# Substitutions in an antibody Fv against transcription elongation factor 1 homolog

A glutamate on a short strand marks this site on transcription elongation factor 1 homolog, with an aspartate beside it and cysteine-bearing loops and a helix nearby. All structures and binding outcomes here are computed, with no experiment behind them.

Target: MGKRKSKRKAPTKAKAVMPLDTQFNCPFCNHERVCEVKMDREKNVGYISCRVCSEDFQTNINYLSEPIDVYSDWVDACEQANNA

Starting Fv: VH: QVQLQQSDAELVKPGASVKISCKASGYAFLLLKVHWVKQKPEQGLEWIGYIIPYYGETKYNEKFKGKATLTADKSSSTAYMQLNSLTSEDSAVYFCKMLVFGYWGQGTTLTVSS VL: DIVMTQSQKFMSTSLGNRVSVTCKASQNNGNLFAWFQQKPGQSPKTLIYSATNRYSGVPDRFTGSGSGTDFTLTINNVQSEDLAEYFCQQADGGRLTFGGGTKLEIK

The two are predicted to dock like this:
């Protein structure tokens, strides 16, 4: 008794949603994709650090937050610090 | 680009305290770590600690806890290092620096002499 | 803490030669590794960052290599202005650790 060979294609949904970046350009040293985000959803804190210049940042997150939101918070903090 | 300007050389007596300044400019200076480094002849470079001026967050090398106190003044973009209970072992050139690969101040020579 | 070891405290060479300065880290902690040059009476200057990348304005004759725990600064075609001390540095969790330095003399 032979079973039908399964060559199922993955559903085409969600491919219109781009993969979320977890690495970003450093706002201080301008190297590309050297800043990595880690999401600690137990503590509700996002961390980002640059593997070239070692600068880092943390910010509060919620269950809807994504890595890009942590990066955006860092960029916003840089803007605030420049204008303070 | 970051520029770091340190205060002038100091000549002080044992037991005194001294406060060395590091004035910085550049993009988002207040969010960068300002590191302090000690250099003695024959002993090389020792990391003292850092401060992030915007938050006042500090981290110290255990060897310098109690000896060094790091502070910052956000309005003047200046980081400070205070050294207490000075002895001849504290005679050195002290640098501020920013970024791992980055910018060094010109150094402040501290001489502790009776 | 990570210990950075530069086993050669002094090196002597002639103009035009190739010299290599080594630095060993006690632990592999990524590529937050840099080489600095310090001339007498001056503050250190960055030569190499991220173990292999030449800093802006540094001549091509300076080359960084290595990864993990073994790092090398190579100076090709040594020039008289290369008379200096060379330090390695690593960053780990915001802490900086420096090698003991290698003094280069030029005959």
């Amino acid at each position: 008794m032979g079973k039908r060979k399964s060559k199922r294609k993955a559903p085409t949904k969600a491919k219109a949603v781009m993969p979320l970046d977890t690495q970003f350009n450093c706002p201080f040293c301008n190297h590309e994709r050297v800043c990595e985000v880690k999401m600690d959803r137990e503590k509700n804190v996002g961390y980002i650090s640059c593997r070239v210049c070692s600068e880092d940042f943390q910010t509060n997150i919620n269950y809807l937050s994504e890595p890009i939101d942590v990066y955006s918070d860092w960029v916003d903090a840089c803007e605030q610090a420049n204008n303070a | 680009q970051v520029q770091l300007q340190q205060s002038d050389a100091e000549l002080v007596k044992p037991g005194a305290s001294v406060k060395i300044s590091c004035k910085a400019s550049g993009y988002a200076f207040l969010l960068l770590k300002v590191h302090w480094v000690k250099q003695k002849p024959e002993q090389g470079l020792e990391w003292i600690g850092y401060i992030i001026p915007y938050y006042g967050e500090t981290k110290y090398n255990e060897k310098f806890k109690g000896k060094a106190t790091l502070t910052a003044d956000k309005s003047s973009s200046t980081a400070y290092m205070q050294l207490n209970s000075l002895t001849s072992e504290d005679s050195a050139v002290y640098f501020c620096k920013m970024l791992v690969f980055g910018y060094w101040g010109q150094g402040t020579t501290l001489t502790v002499s009776s | 803490d990570i210990v950075m070891t530069q086993s050669q405290k002094f090196m002597s060479t002639s103009l035009g030669n190739r010299v290599s300065v080594t630095c060993k880290a006690s632990q592999n902690n990524g590529n937050l590794f840099a080489w600095f040059q310090q001339k007498p009476g001056q503050s250190p200057k960055t030569l190499i960052y991220s173990a292999t990348n030449r800093y802006s304005g540094v001549p091509d004759r300076f080359t960084g290599s290595g990864s993990g725990t073994d790092f090398t600064l190579t100076i090709n075609n040594v020039q008289s202005e290369d008379l200096a001390e060379y330090f390695c540095q690593q960053a780990d969790g915001g802490r900086l650790t420096f090698g003991g330095g290698t003094k280069l003399e030029i005959k």

Numbering runs sequentially along each chain. That glutamate is target E55, and heavy-chain K33 initially forms salt bridges with both it and target D56. Each variant is compared with the parent, the best design so far.

## Heavy-chain Y27E + Y54G + light-chain Y49S

Heavy-chain Y27 rests against target P27, C78 and N82, heavy-chain Y54 meets target A81, and light-chain Y49 hydrogen-bonds to target H31. Replacing all three is predicted to make binding far worse. No reliable pose emerges, plausibly because so much aromatic surface disappears.

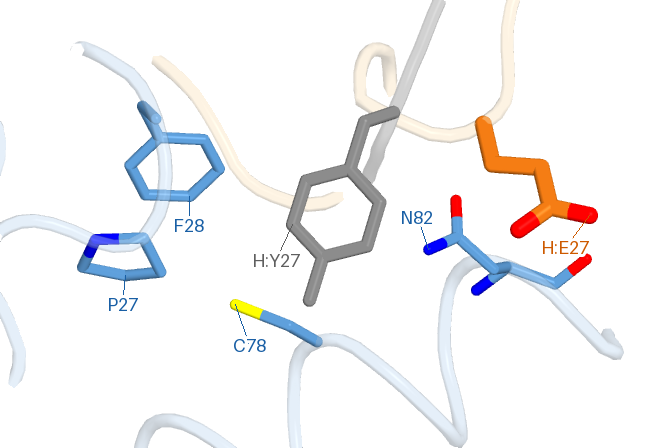
Heavy-chain Y27E is overlaid on the parent's pose, with the old side chain gray, the new one orange and target P27, F28, C78 and N82 blue. Dashes in these pictures mark polar contacts in a single prediction; only those that persist from model to model count as bonds in the text.

## Heavy-chain Y27K + light-chain Y49F

Lysine replaces heavy-chain Y27 beside the target helix, while light-chain Y49 loses its hydroxyl near target H31. The variant comes out far behind in the prediction. Its placement is uncertain, so keeping the light-chain ring is apparently insufficient in this combination.

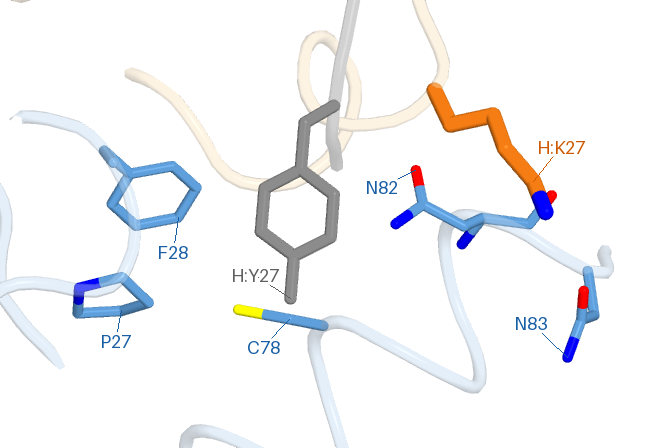
Heavy-chain Y27K is laid onto the parent's pose near target P27, C78 and N82.

## Heavy-chain L32Q + light-chain L32F

Heavy-chain L32 contacts target F28 and E55, and light-chain L32 lies against target R51, V52 and S54. The predicted effect of changing both is negative. With no dependable structure, either glutamine's polarity or phenylalanine's bulk could be responsible.

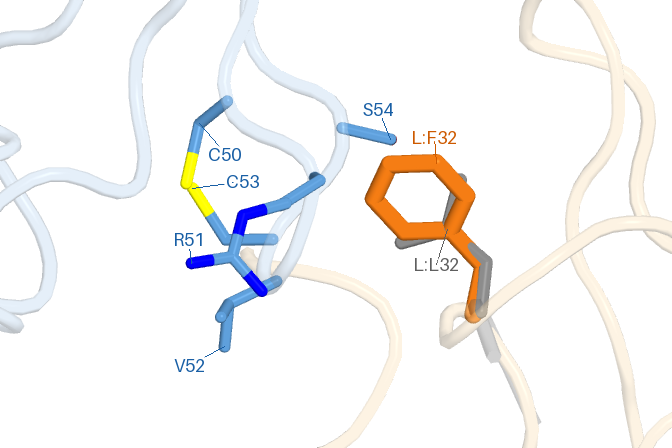
Light-chain L32F is superimposed on the parent's pose beside target R51, V52 and S54.

## Heavy-chain Y54L + E57T + light-chain D92Y

Of these residues, only heavy-chain Y54 has a steady partner, target A81. The variant is much less likely to bind, by the model. It finds no clear pose, perhaps through losing the ring, although two negative charges also go.

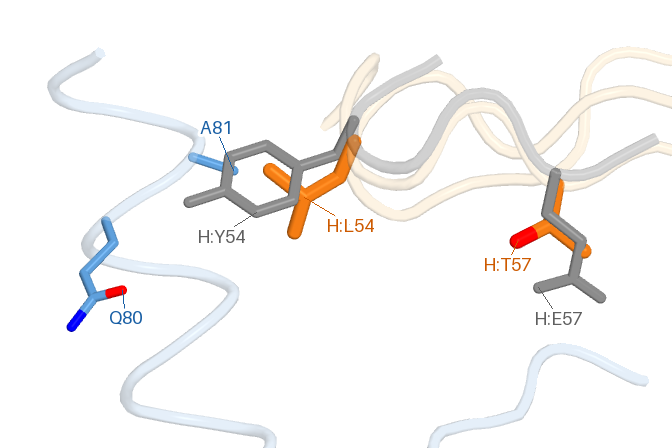
Heavy-chain Y54L + E57T is overlaid on the parent's pose near target Q80 and A81.

## Heavy-chain L30W + light-chain L32M

Heavy-chain L30 grazes target A81, while light-chain L32 covers target R51, V52 and S54. These substitutions are expected to reduce affinity. Methionine keeps leucine's partners and tryptophan presses against target A81, but heavy-chain K33 loses its salt bridge to target E55, and heavy-chain Y27 and A28 leave target C78. The large indole may displace its loop.

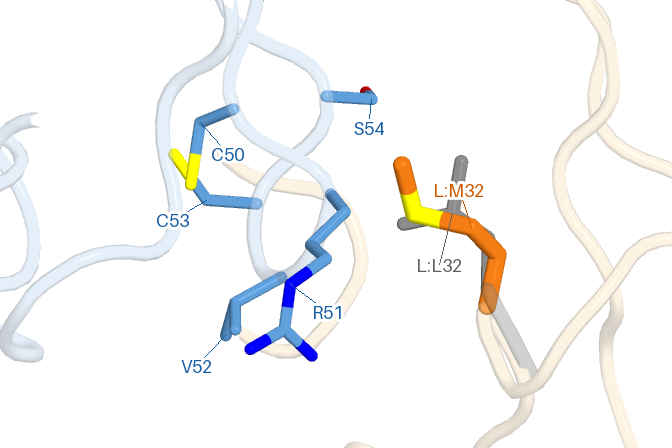
Light-chain L32M appears with target R51, V52 and S54.

## Heavy-chain Y27N + light-chain Y49K

Heavy-chain Y27, against target P27 and C78, becomes a small amide, and light-chain Y49, against target H31 and V52, becomes charged. Predicted binding is far worse. The model cannot place the Fv reliably, and probably neither replacement reproduces a ring's broad packing face.

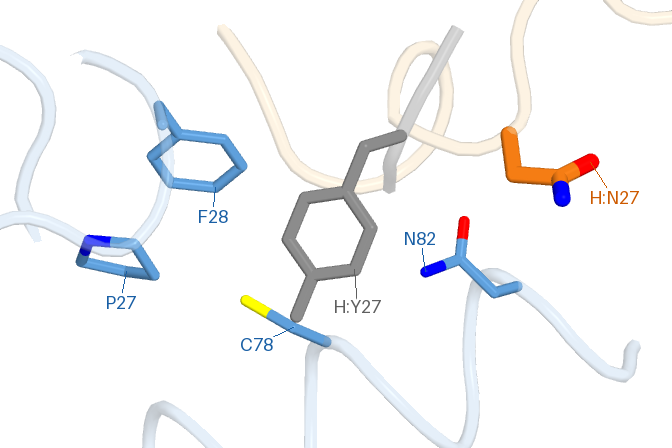
Heavy-chain Y27N is set onto the parent's pose near target P27, C78 and N82.

## Light-chain G93N + G94H

Neither of these CDR-L3 glycines touches the target consistently. The variant comes out ahead in the prediction and becomes the parent. Light-chain H94 hydrogen-bonds to target D56 and the backbone of target S54, while heavy-chain K33 gives up its own bond to that backbone. Light-chain N93 finds no steady partner, making histidine the likelier contributor, though neither is tested alone.

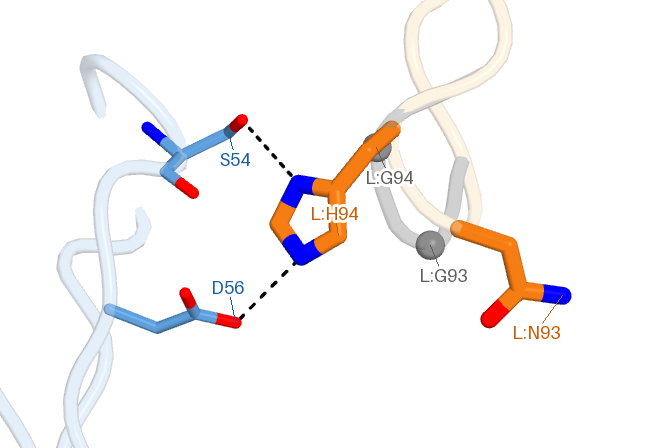
Light-chain G93N + G94H is shown with target S54 and D56.

## Heavy-chain L31N + L32S

Heavy-chain L31 sits on target A77, C78 and A81, and its neighbour L32 on target F28 and E55. Making both polar has a strongly negative predicted effect. No convincing pose remains, suggesting that this largely nonpolar patch needs hydrophobic cover.

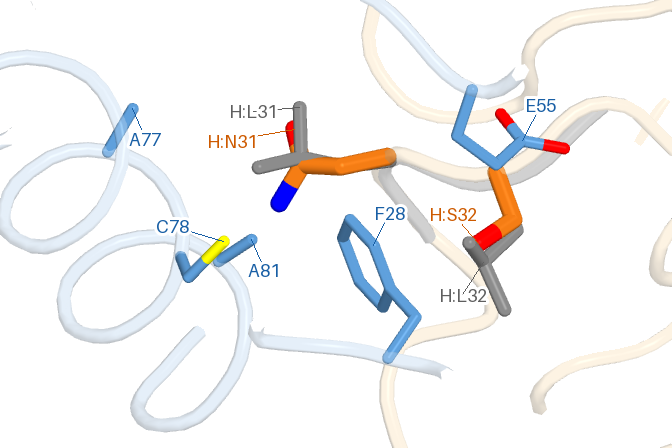
Heavy-chain L31N + L32S is overlaid on the parent's pose with target F28, E55, A77, C78 and A81.

## Heavy-chain A28S + F101V

Heavy-chain A28 contacts target F28, C78 and N82, while heavy-chain F101 in this parent meets target C29, V52 and C53. The variant falls far behind in the prediction. Serine only brushes the helix, valine has no steady contact, and heavy-chain L99 leaves target C53 and E55. Valine may be too short, or serine too polar.

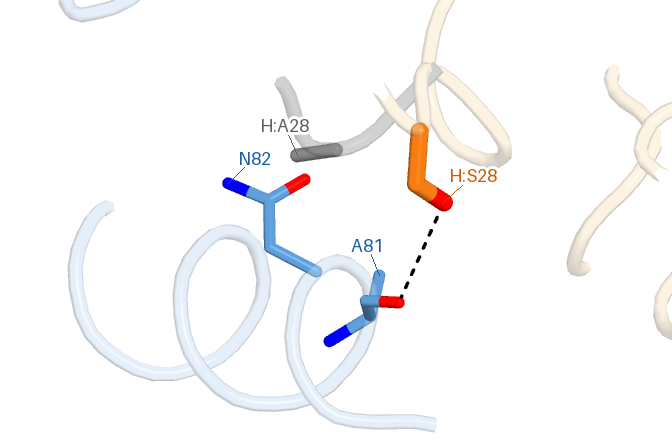
Heavy-chain A28S appears near target A81 and N82, with the parent laid onto the new pose.

## Heavy-chain Y27F + L32H + Y54F

Both heavy-chain tyrosines touch the target helix and lose their hydroxyls here, while histidine replaces the leucine against target F28 and E55. Affinity is expected to drop sharply. The pose is unresolved; polar histidine may suit that spot poorly, but the hydroxyls could matter too.

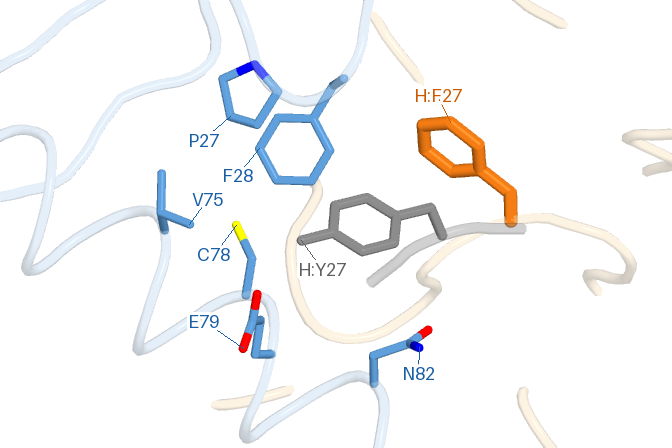
Heavy-chain Y27F is superimposed on the parent's pose near target P27, C78, E79 and N82.

## Heavy-chain Y27E + light-chain Y49N

Heavy-chain Y27 spans target P27, C78 and N82, and light-chain Y49 engages target H31 and V52. With both replaced, the Fv is less likely to bind, by the model. Glutamate merely skims target N82 and asparagine target V52. New contacts from heavy-chain V100 to target F28 and C29 apparently fail to compensate.

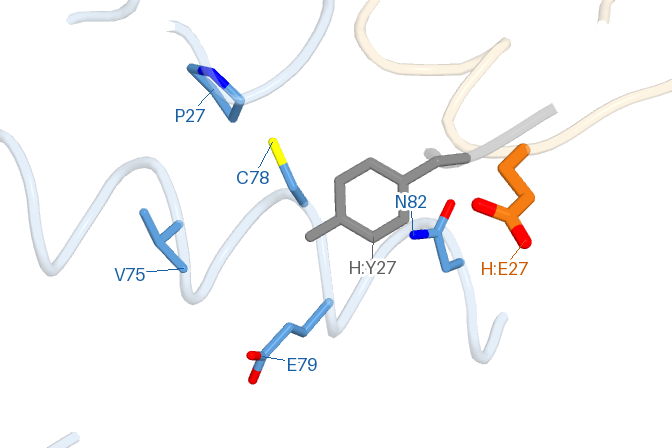
Heavy-chain Y27E is drawn with target P27, C78, E79 and N82.

## Heavy-chain L32F + L99Y + F101S

Both heavy-chain leucines touch target E55, and heavy-chain F101 covers target C29, V52 and C53. This variant is predicted to bind far worse. It has no trustworthy pose, possibly because two new rings crowd the centre while serine uncovers the cysteine loops.

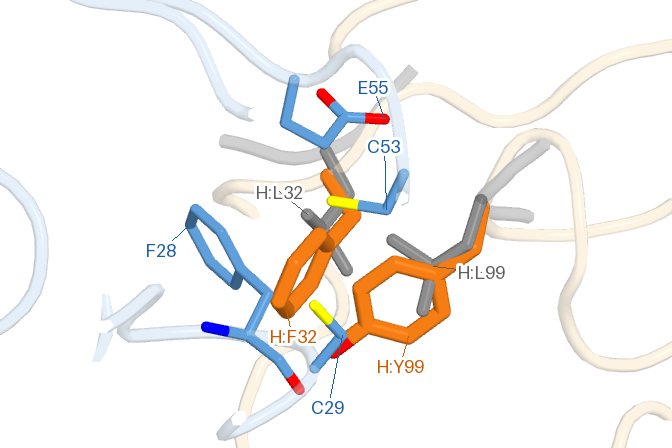
Heavy-chain L32F + L99Y is laid onto the parent's pose with target F28, C29, C53 and E55.

## Heavy-chain Y27K + Y54F + light-chain Y49R

The heavy-chain tyrosines lie along the target helix, and the light-chain one bonds to target H31. The predicted effect is negative. Phenylalanine still meets target A81, but lysine has no stable partner and arginine keeps only target V52. Flexible, charged side chains seem poor stand-ins for these rings.

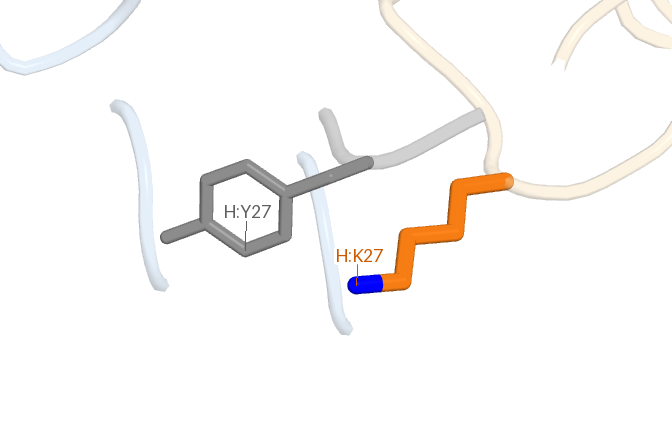
Heavy-chain Y27K is shown with the parent laid onto the new pose and no target residue close enough to draw.

## Heavy-chain L99P + light-chain Y49S + H94R

Heavy-chain L99 contacts target C53 and E55, light-chain Y49 target H31 and V52, and light-chain H94 target S54 and D56. Binding becomes much less likely, by the model. No pose is well supported. Proline may distort CDR-H3, and the combination obscures whether arginine could suit the aspartate.

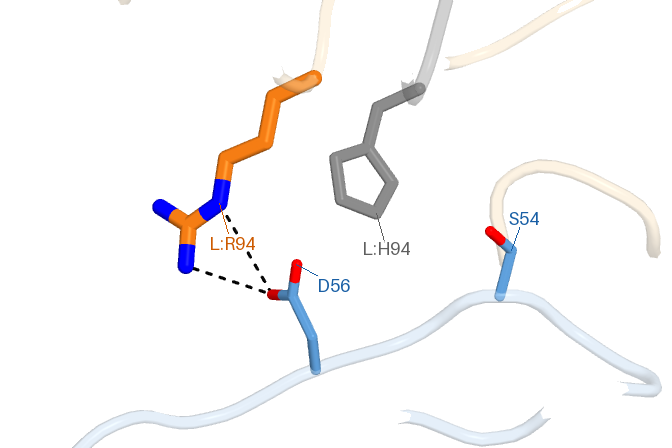
Light-chain H94R appears beside target S54 and D56.

## Heavy-chain Y54R + F101Y

Arginine replaces the heavy-chain ring on target A81, and the ring on target C29, V52 and C53 gains a hydroxyl. The pair is expected to reduce affinity greatly. Without a reliable pose, contacts cannot say which is at fault.

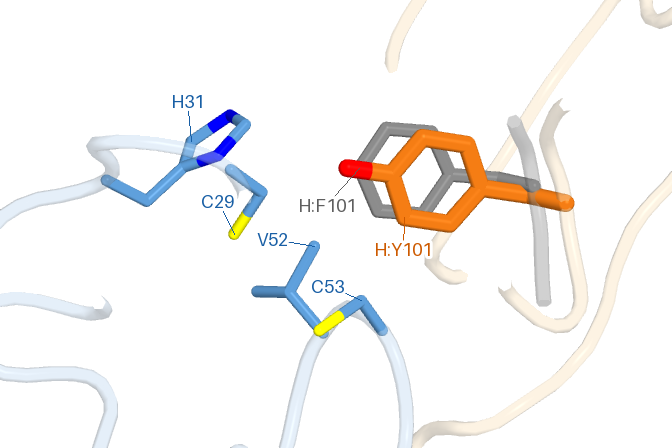
Heavy-chain F101Y is shown with target C29, H31, V52 and C53.

## Heavy-chain L32I + F101H + light-chain L32P

Heavy-chain L32 touches target F28 and E55, heavy-chain F101 the cysteine loops, and light-chain L32 now only target R51. The variant is predicted to bind better, and all three substitutions carry forward. Isoleucine keeps leucine's partners, histidine stays on target V52 and C53, and proline grazes target R51 and S54. These contacts do not explain the gain.

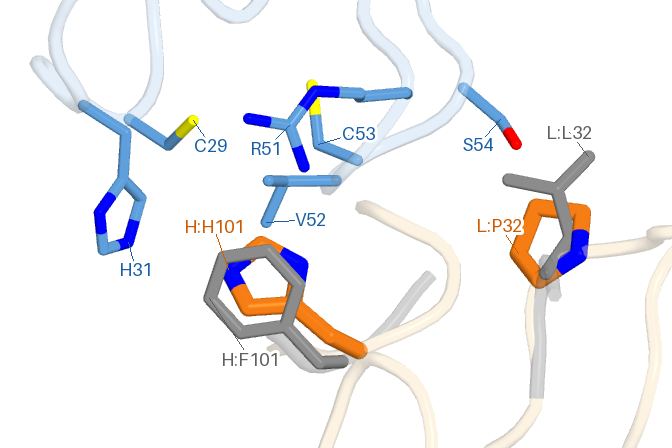
Heavy-chain F101H + light-chain L32P appears with target C29, R51, V52, C53 and S54.

## Heavy-chain F29V + light-chain A91V

Neither original residue has a steady target contact. The predicted effect is positive, and this variant becomes the parent. Light-chain V91 brushes target S54, heavy-chain V29 has no lasting partner, and heavy-chain L99 gains target F28. The benefit may be indirect, through how the loops settle.

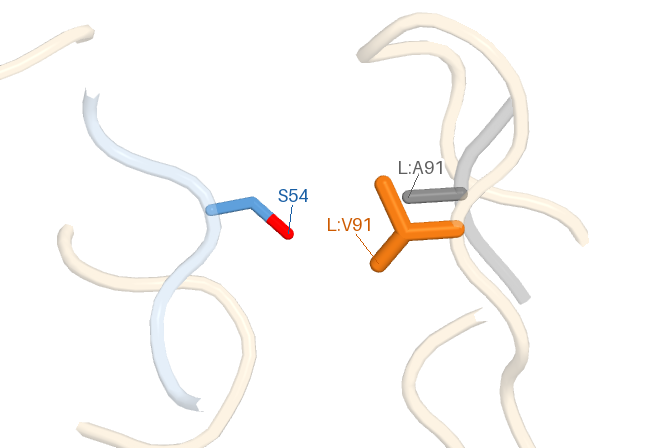
Light-chain A91V is drawn beside target S54.

## Heavy-chain I32F + Y54D + L99M

Heavy-chain I32 and L99 share target F28 and E55, while heavy-chain Y54 rests on target A81. The variant comes out far behind in the prediction. The pose changes: phenylalanine moves to target F57, A77 and C78, methionine keeps only target F28, and aspartate has no steady contact. Central crowding and the lost tyrosine may both contribute.

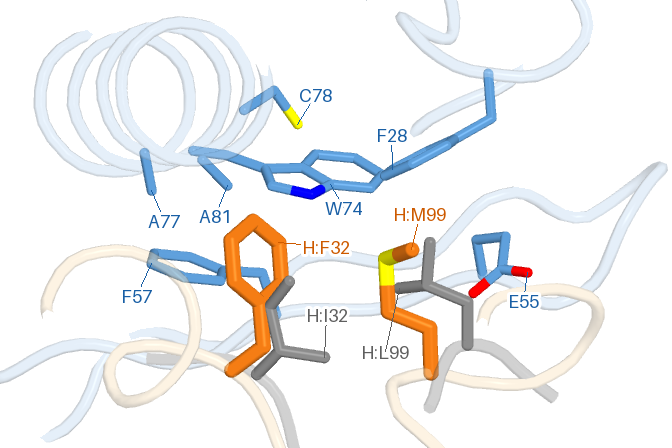
Heavy-chain I32F + L99M appears with target F28, E55, F57, A77 and C78, with the parent laid onto the new pose.

## The resulting Fv and the target's preferences

The best design carries heavy-chain F29V + L32I + F101H and light-chain L32P + A91V + G93N + G94H, and is predicted to bind far better than the start.

Final Fv: VH: QVQLQQSDAELVKPGASVKISCKASGYAVLLIKVHWVKQKPEQGLEWIGYIIPYYGETKYNEKFKGKATLTADKSSSTAYMQLNSLTSEDSAVYFCKMLVHGYWGQGTTLTVSS VL: DIVMTQSQKFMSTSLGNRVSVTCKASQNNGNPFAWFQQKPGQSPKTLIYSATNRYSGVPDRFTGSGSGTDFTLTINNVQSEDLAEYFCQQVDNHRLTFGGGTKLEIK

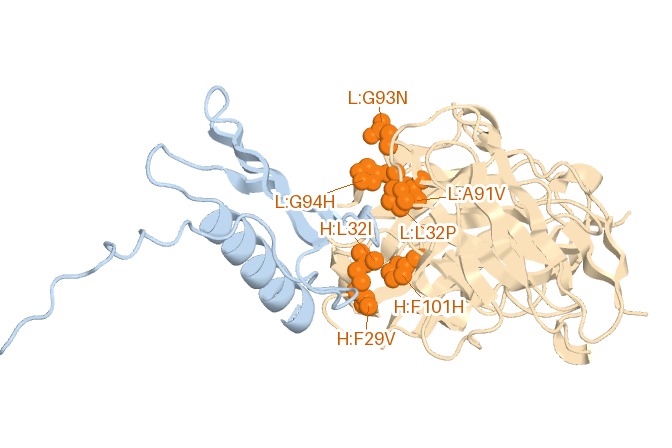
The whole final complex shows the target in pale blue, the binder in pale orange and side chains that differ from the start as orange spheres.

Along the target helix, the predictions favor aromatic heavy-chain Y27 and Y54, small A28 and hydrophobic L31. Over target F28 and E55, they favor aliphatic side chains such as heavy-chain I32 and L99. The acidic strand takes polar partners: heavy-chain K33 pairs with target E55 and D56, and light-chain H94 hydrogen-bonds to that aspartate. At the target's cysteine loops, heavy-chain V100 bonds backbone to backbone with target C53, while heavy-chain H101 and light-chain Y49 supply rings.

Because every variant combines substitutions, rules for single positions remain inferences. Still, the predictions favor keeping the interface tyrosines, avoiding polar or aromatic residues at heavy-chain position 32, and avoiding small side chains at heavy-chain position 101.